Substitutions in a nanobody against Mycobacterium tuberculosis LppA

The starting design is a nanobody of 121 residues: QVQLQESGGGLVQPGGSLRLSCAASGFRLRNYFIYWVRQAPEKGLEWVSVIDRFRHLIYYADSVKGRFTVSRDNAKNTLYLQMNSLKPEDAAQYYCAKHGPRKNPKSSLVRGQGTQVTVSS

Its target is LppA, a putative lipoprotein of Mycobacterium tuberculosis: CTMDHNPDTSRRLTGEQKIQLIDSMRNKGSYEAARERLTATARIIADRVSAAIPGQTWKFDDDPNIQQSDRNGALCDKLTADIARRPIANSVMFGATFSAEDFKIAANIVREEAAKYGATTESSLFNESAKRDYDVQGNGYEFRLLQIKFATLNITGDCFLLQKVLDLPAGQLPPEPPIWPTTSTPH

In silico complex, binder last:
């Protein structure tokens, strides 16, 4: 898996622009705190869904690769991963797929909790007999309920500074990490 | 600007093969769940496949399983759909898609114009 720098070809920030962007984000809190908060929200959603749908259960996905991917988070548009990341909540796996009616109940719970983050733009790509998706986005957040072979909930947040960057003085660039050849295993 | 562009469609005989491409700009494909969907005339969108953001989950519709393969080239920021053993029922406009931008979506979906696959005997 290759760890790429942001491939945004439209913009490269000057050092001063980078400092200004970083400093503007300091009051949002850290990536680490945001990830904890999103995982707590995922638990709340999953608990509400299971309570509303008799017989439904859930767990956080225990696949080590998924756990590592969730902990790593996603790349930001304008800052490299050593400075900031988008938190990904621990992935939720439901014990059984939803009927069409139950999927609507679950999606409504997702919609209500997502709205608390300012995520209100809904979408769906398919609604076949047993396969469905529901997505709601906004304010840099995405909540996704996907049912194919399993039903899963995934939450991705906006861009947040790493705690180690927050610990550095304002008005300065974080030290650049060593550049390594992209010999990391590809994903 | 967040964009997807499909290409590689065309006319093929039953049993033939095509490779579709989905080039992304303005975002990293590997950060998102990316779907292949298709639409035949007068029908709704039919799900074909999904690839998760880190290639841990790749799922296919039963109708294409074993014949279609999704792959992703992170360096080129491009997703591929290799279609083998094509059947007349595979004829459709094919789209790669993701759910909309996270911050200020003007649309709930991101997809391109699509690419036409025609299978004729």
């Amino acid at each position: 898996c290759t760890m790429d720098h942001n491939p945004d070809t439209s913009r490269r920030l000057t050092g001063e622009q980078k400092i200004q962007l970083i400093d503007s984000m300091r009051n949002k809190g850290s990536y680490e705190a945001a990830r904890e908060r999103l995982t707590a929200t995922a638990r709340i959603i999953a608990d509400r869904v299971s309570a509303a749908i008799p017989g439904q259960t859930w767990k956080f996905d225990d696949d080590p690769n998924i756990q590592q991917s969730d902990r790593n988070g996603a790349l930001c548009d304008k800052l490299t991963a050593d400075i900031a990341r988008r938190p990904i909540a621990n992935s939720v796996m439901f014990g059984a797929t939803f009927s069409a009616e139950d999927f609507k109940i679950a999606a409504n719970i997702v919609r209500e909790e997502a709205a608390k983050y300012g995520a209100t733009t809904e979408s769906s790509l398919f609604n076949e007999s047993a396969k469905r998706d529901y997505d709601v986005q906004g304010n840099g957040y995405e909540f996704r309920l996907l049912q194919i072979k399993f039903a899963t909930l995934n939450i991705t947040g906006d861009c947040f500074l790493l705690q180690k960057v927050l610990d550095l003085p304002a008005g300065q660039l974080p030290p650049e990490p060593p550049i390594w050849p992209t010999t990391s295993t590809p994903h | 600007q967040v964009q997807l562009q499909e290409s590689g469609g065309g006319l093929v005989q039953p049993g033939g093969s095509l490779r579709l491409s989905c080039a992304a700009s303005g975002f990293r494909l590997r950060n998102y769940f990316i779907y292949w969907v298709r639409q035949a005339p007068e029908k709704g969108l039919e799900w074909v496949s999904v690839i998760d953001r880190f290639r841990h989950l790749i799922y296919y519709a039963d109708s294409v399983k074993g014949r279609f393969t999704v792959s992703r080239d992170n360096a080129k920021n491009t997703l591929y759909l290799q279609m083998n053993s094509l059947k007349p029922e595979d004829a459709a406009q094919y789209y790669c898609a993701k759910h909309g931008p996270r911050k200020n979506p003007k649309s709930s979906l991101v997809r391109g114009q699509g690419t036409q696959v025609t299978v004729s005997s």

Structures and changes in binding alike are computed here, not measured in the laboratory. Numbering is sequential along each chain rather than by an antibody scheme.

The nanobody sits against strands and neighbouring loops of the target. In its CDR1, R28 and R30 form salt bridges with target D4, while F33 lies against target R144 and N154. Binder Y35 and the framework residue W47 meet target F126. In CDR2, R53 and F54 touch target I88 and S69 respectively. CDR3 covers target S123 to L125, with binder H99 hydrogen bonding to target S123, D133 and Q137. Each design is made from, and compared with, the best one so far, called the parent sequence.

1. Predicted binding affinity following R102->F turns out about the same. In CDR3, R102 rests on target G140, close to the like charge of target R86. Phenylalanine removes that repulsion but finds no lasting partner, and the salt bridge from binder R30 to target D4 also lapses. The changes may offset one another, or each may matter little. The parent sequence stays.

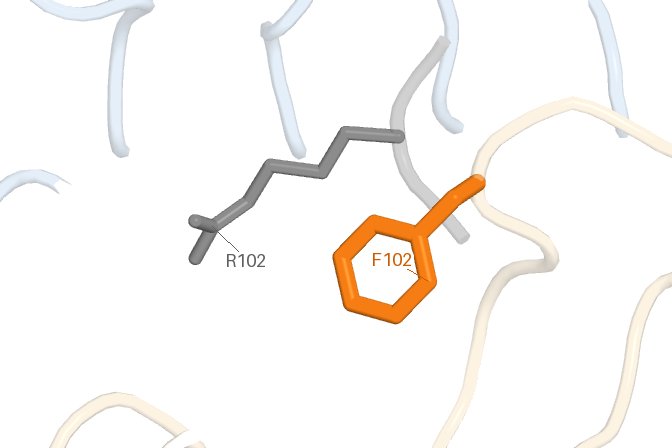
R102->F, with the old binder laid onto the new pose, the old side chain gray and the new one orange; target residues, blue in close-ups, are too distant to be drawn here. Dashes in these pictures mark polar contacts in a single prediction; only those that persist from model to model count as bonds in the text.

2. Together, R30->E, H56->L, P105->G and S108->V render the binder less potent than the parent sequence in the prediction, and are set aside. The design cannot be placed reliably, so only the old contacts offer clues. Glutamate would face the like charge of target D4, the former partner of binder R30. Binder S108 lies on target S123, whereas H56 in CDR2 and P105 in CDR3 only graze the target. Repulsion is plausible, but no substitution is tested alone.

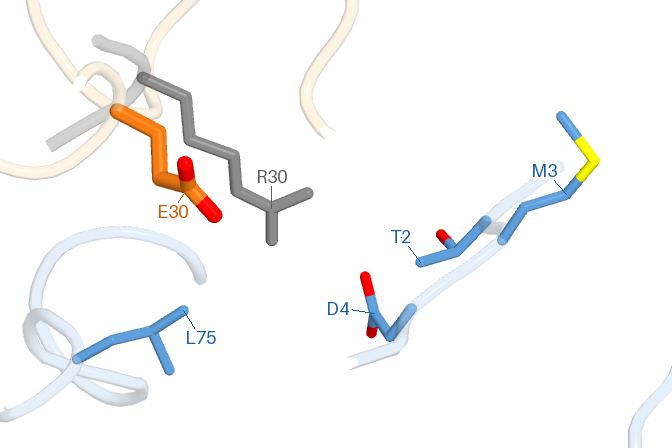
R30->E, with target T2, M3, D4 and L75.

3. If R30->Y and Y32->K are applied to CDR1, binding is expected to go down. The first removes the charge that pairs with target D4. The second puts a positive charge where tyrosine brushes target R86, which might repel it. No dependable arrangement of the complex emerges to test either idea, and neither substitution is kept.

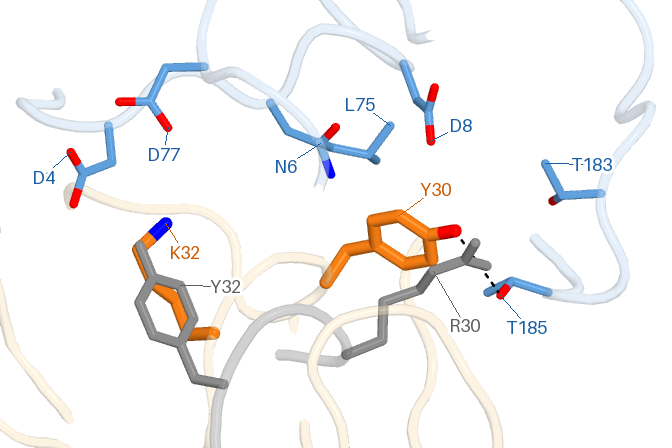
R30->Y and Y32->K, with target residues including D4, N6, L75 and D77.

4. With R28->H, modelled binding holds roughly steady. The arginine bonds to target D4 and lies along N6, P7 and L75. In a shifted pose, histidine keeps L75 and hydrogen bonds to target R11 and the backbone of C76. Binder R30 also lets go of target D4, suggesting that these salt bridges are replaceable. The parent sequence is retained.

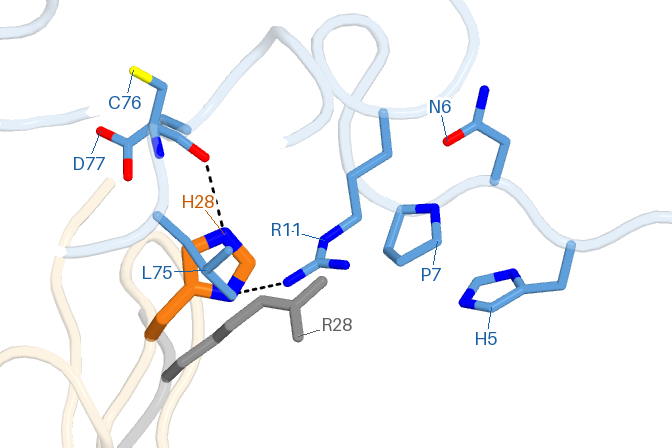
R28->H, with target residues including N6, R11, L75 and C76.

5. By the model's reckoning, the H99->N design is a far weaker binder than the parent sequence, and it is dropped. In CDR3, histidine hydrogen bonds to target S123 and D133 while fitting against S124, L125 and D135. Asparagine can also form hydrogen bonds, but it probably lacks the reach and ring shape to satisfy this site. The design has no reliable pose.

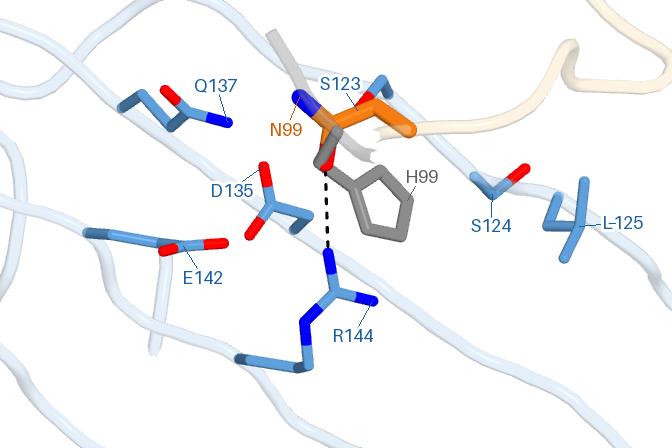
H99->N, with target residues including S123, L125, D135 and Q137.

6. For the design with L57->R and G100->S, predicted affinity improves slightly. In CDR2, L57 has no stable partner, whereas arginine forms a salt bridge with target D61 and leans on F150. In CDR3, serine gives up the backbone hydrogen bond from G100 to target Q137. The pose shifts, and binder Y35 gains a hydrogen bond to target D133. The new charge pair may explain the gain, though it is not isolated. Both substitutions enter the parent sequence.

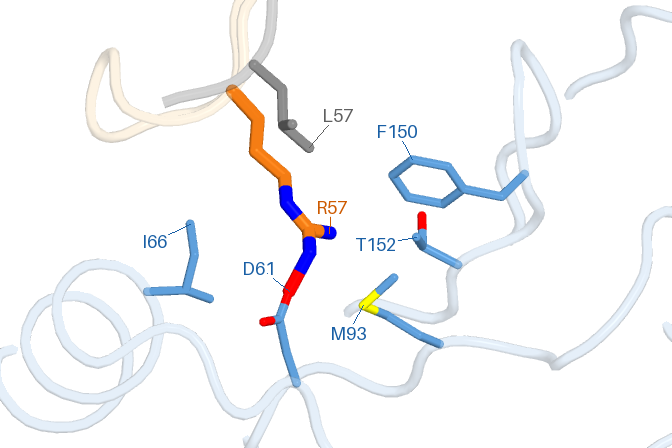
L57->R, with target D61, I66, M93, F150 and T152.

7. Computed affinity after F54->Y is essentially unchanged. The CDR2 phenylalanine lies on target S69 and I88. As the pose adjusts, tyrosine meets target A74 and hydrogen bonds to the backbone of L75, while binder N31 loses its own bond to that backbone. This looks like an even trade, and F54 stays.

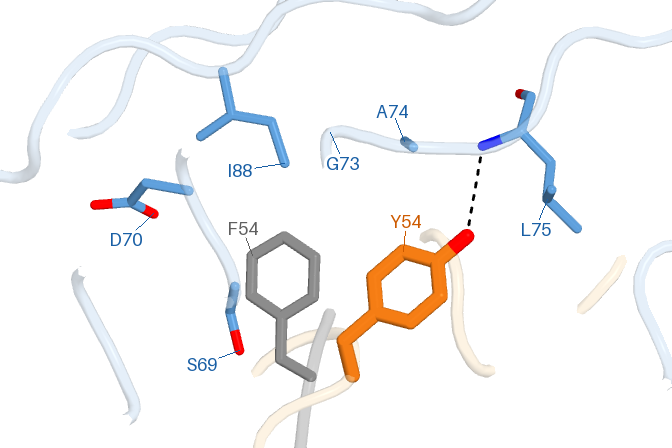
F54->Y, with target residues including S69, A74, L75 and I88.

8. H56->I with S100->A is predicted to leave the binder about as potent as the parent sequence. Isoleucine preserves the histidine's contact with target N65 and I66, in a helix, but cannot hydrogen bond to S69. Alanine, like serine, only skims target Q137. The bond to S69 appears dispensable, although a restored salt bridge from binder R30 to target D4 may compensate. Neither substitution is adopted.

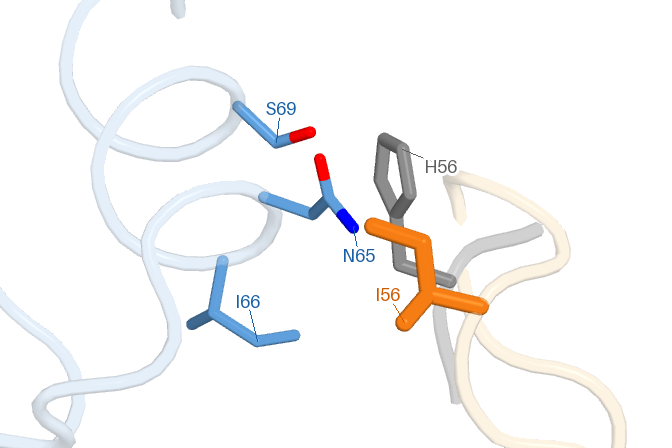
H56->I, with target N65, I66 and S69.

9. If R53->F and P101->H are introduced, binding is expected to stay about flat. Binder R53 touches target I88 and hydrogen bonds to T156, and phenylalanine keeps neither contact. In CDR3, histidine adds a hydrogen bond to target Q137, on which proline merely rests. The pose shifts, and losses and gains seem to balance. The parent sequence stands.

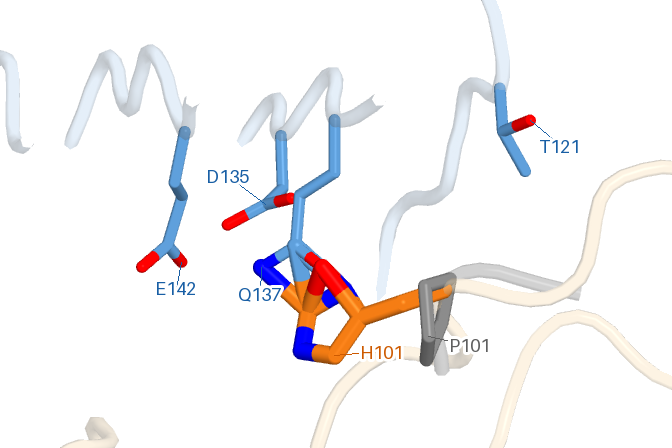
P101->H, with target T121, D135, Q137 and E142.

10. With V50->Y, modelled binding drops. This CDR2 valine makes no persistent contact with the target, and the new design has no trustworthy pose, so contacts do not explain the result. The larger ring might crowd neighbouring binder side chains. V50 is retained.

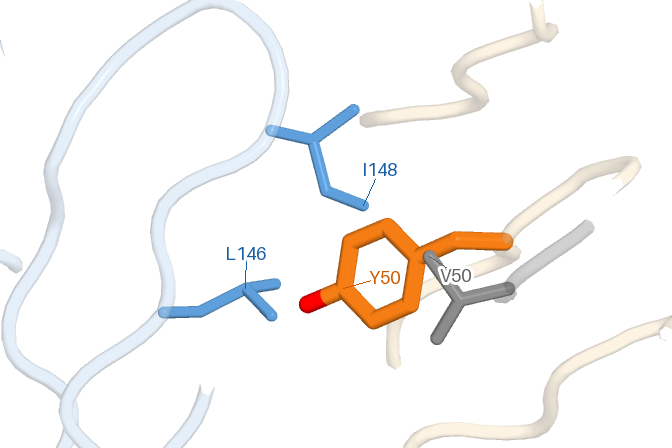
V50->Y, with target L146 and I148.

11. The design carrying N31->L and R57->M is, by the model's reckoning, a far weaker binder, and is discarded. In CDR1, N31 lies on target A74 and L75 and hydrogen bonds to the L75 backbone, while binder R57 pairs with target D61. Nonpolar side chains can supply neither polar interaction, and no convincing pose is found. Since earlier designs tolerate leucine at binder position 57, suspicion leans toward N31->L, without proof.

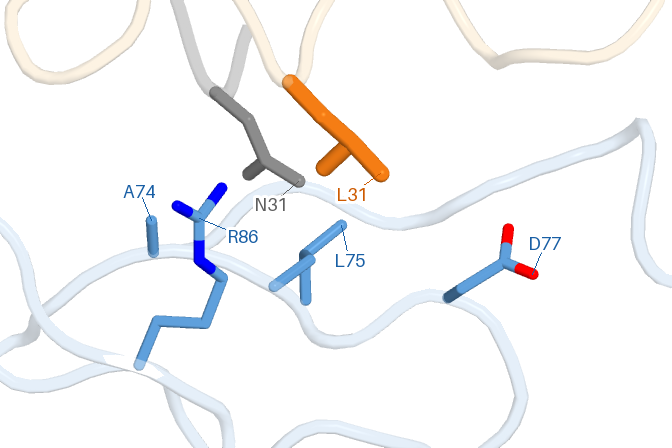
N31->L, with target A74, L75, D77 and R86.

12. For the R28->Y design, predicted affinity improves greatly. In the parent sequence, R28 now touches target L75 but sits near the positive charge of target R11. Tyrosine removes that conflict and lies against target N6, T9 and L75, while binder V37 gains contact with target L125. Histidine brings no gain here in an earlier background, so removing the charge may be only part of the reason, with fit against these residues supplying the rest. Y28 is carried forward.

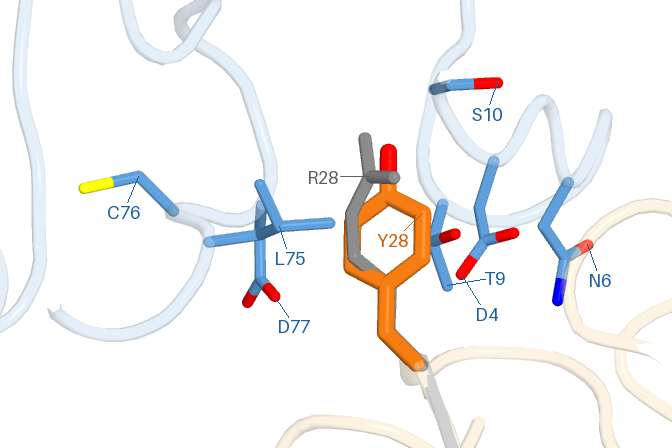
R28->Y, with target residues including N6, T9 and L75.

13. Predicted affinity following H56->G, R57->Y, H99->R and K103->P turns out lower, and the parent sequence stays. The nanobody adopts a different pose. Its R99 forms salt bridges with target D133 and D135 but lacks the histidine's backbone bond to Q137. Glycine loses touch with the target helix, tyrosine trades the bridge to target D61 for contact with K149 and F150, and proline replaces a marginal CDR3 contact with none. The cause cannot be assigned, but new salt bridges evidently do not guarantee a predicted gain.

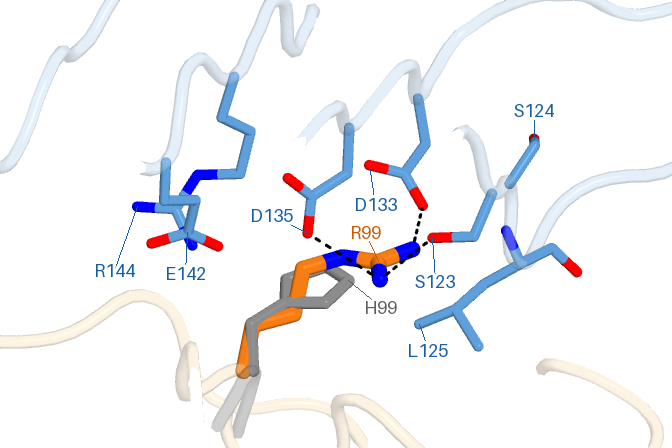
H99->R, with the old binder laid onto the new pose and target residues including S123, L125, D133 and D135.

14. Y28->P, R53->Y, P101->S and L109->N together are predicted to render the binder slightly more potent, and all enter the parent sequence. Proline retains only target N6, tyrosine gives up the contacts of binder R53, and serine still rests on target Q137. In CDR3, N109 settles against target L125, which leucine only brushes. The pose shifts, allowing the backbones of binder W47 and F54 to hydrogen bond to target E128 and S69 respectively. This reseating may outweigh the losses, and it suggests that an aromatic ring is not essential at binder position 28. No single substitution can be credited.

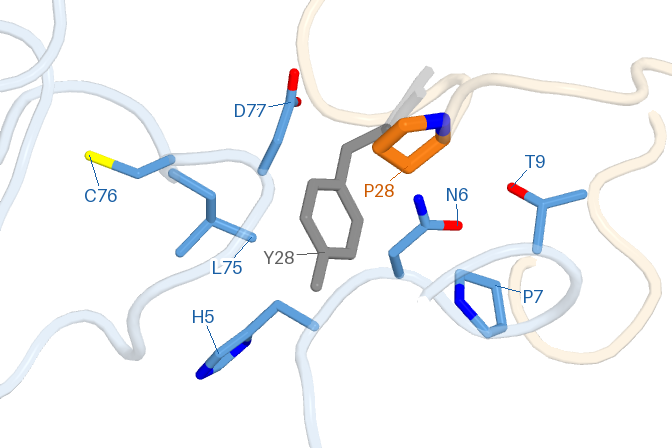
Y28->P, with target residues including N6, T9 and L75.

15. If R30->T, F33->W, H99->R and K103->N are applied, binding is expected to fall sharply. In a different pose, threonine loses the arginine's hold on target H5 and L75, and tryptophan keeps target L146 but not R144. Binder N103 bonds to target S69 and G73, whereas lysine grazes T121. Binder R99 again pairs with target D133 and D135, but also approaches the like charge of R144. A long, charged side chain may suit this mixed patch poorly, though the other substitutions could contribute. None is kept.

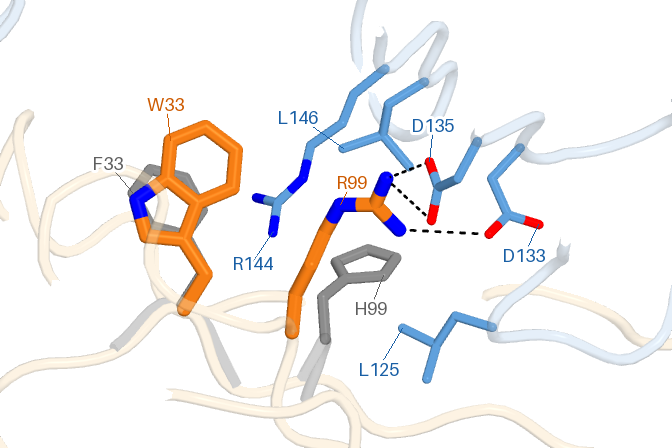
H99->R and F33->W, with the old binder laid onto the new pose and target L125, D133, D135, R144 and L146.

16. With R30->L and S108->N, modelled binding holds about level. Leucine maintains contact with target L75 but loses the hydrogen bond to the H5 backbone. Asparagine extends the serine's contact with target S123 along the strand to T121 and E122, adding hydrogen bonds. Elsewhere, binder F33 leaves target L146 and binder F54 loses its bond to target S69, perhaps cancelling the benefit. The parent sequence is unchanged.

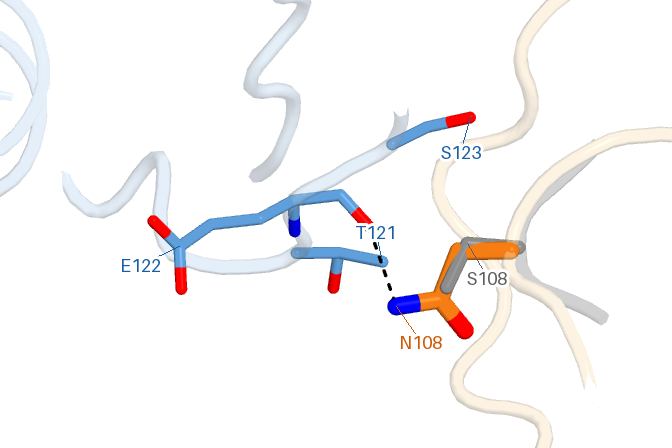
S108->N, with target T121, E122 and S123.

17. By the model's reckoning, the design with F33->A, R55->G, H99->R and S101->T binds far more weakly, and it is not adopted. Alanine removes the ring lying on target R144 and L146. Glycine removes a CDR2 arginine that pairs with target D70 and hydrogen bonds to S91 and N154. Binder H99 is replaced again, while the change to threonine beside target Q137 is chemically modest. No reliable pose results, plausibly because several anchors go at once.

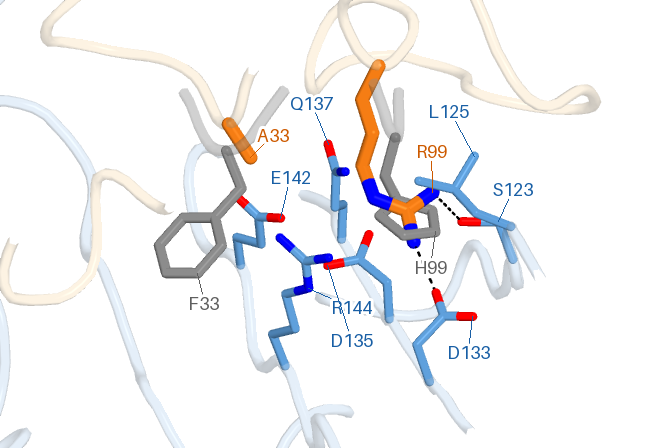
H99->R and F33->A, with target residues including L125, D133, D135 and R144.

The best overall is design 14, which has a confidently modelled interface and is predicted to bind far better than the start. Its net substitutions are R28->P, R53->Y, L57->R, G100->S, P101->S and L109->N, giving this sequence: QVQLQESGGGLVQPGGSLRLSCAASGFPLRNYFIYWVRQAPEKGLEWVSVIDYFRHRIYYADSVKGRFTVSRDNAKNTLYLQMNSLKPEDAAQYYCAKHSSRKNPKSSNVRGQGTQVTVSS

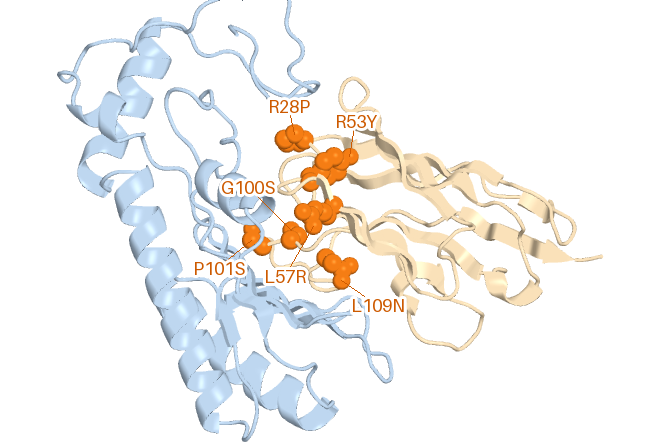
The final complex, with the target pale blue, the binder pale orange and side chains that differ from the start as orange spheres.

Against LppA, the predictions favor histidine at binder position 99, where a compact polar ring bonds to target S123 and D133. They favor keeping the binder's aromatic F33, Y35 and W47 over target L125, F126, L146 and I148, although none is tested alone. Polar support comes from binder N31 at the target L75 backbone and from arginines at 55 and 57, which in the final design pair with target D70 and D63. That evidence rests on contacts and combined substitutions.

At binder position 28, the predictions favor an uncharged residue that fits against target N6. Tyrosine gives the largest gain, and proline serves alongside other changes. There is some latitude at binder positions 30, 53, 54, 56, 100, 101, 102 and 108. The predictions disfavor replacing H99, placing a bulky tyrosine at 50, making 31 and 57 both nonpolar, and combinations that strip the side chains from 33 and 55. New hydrogen bonds or salt bridges bring little predicted benefit when established contacts are lost in exchange.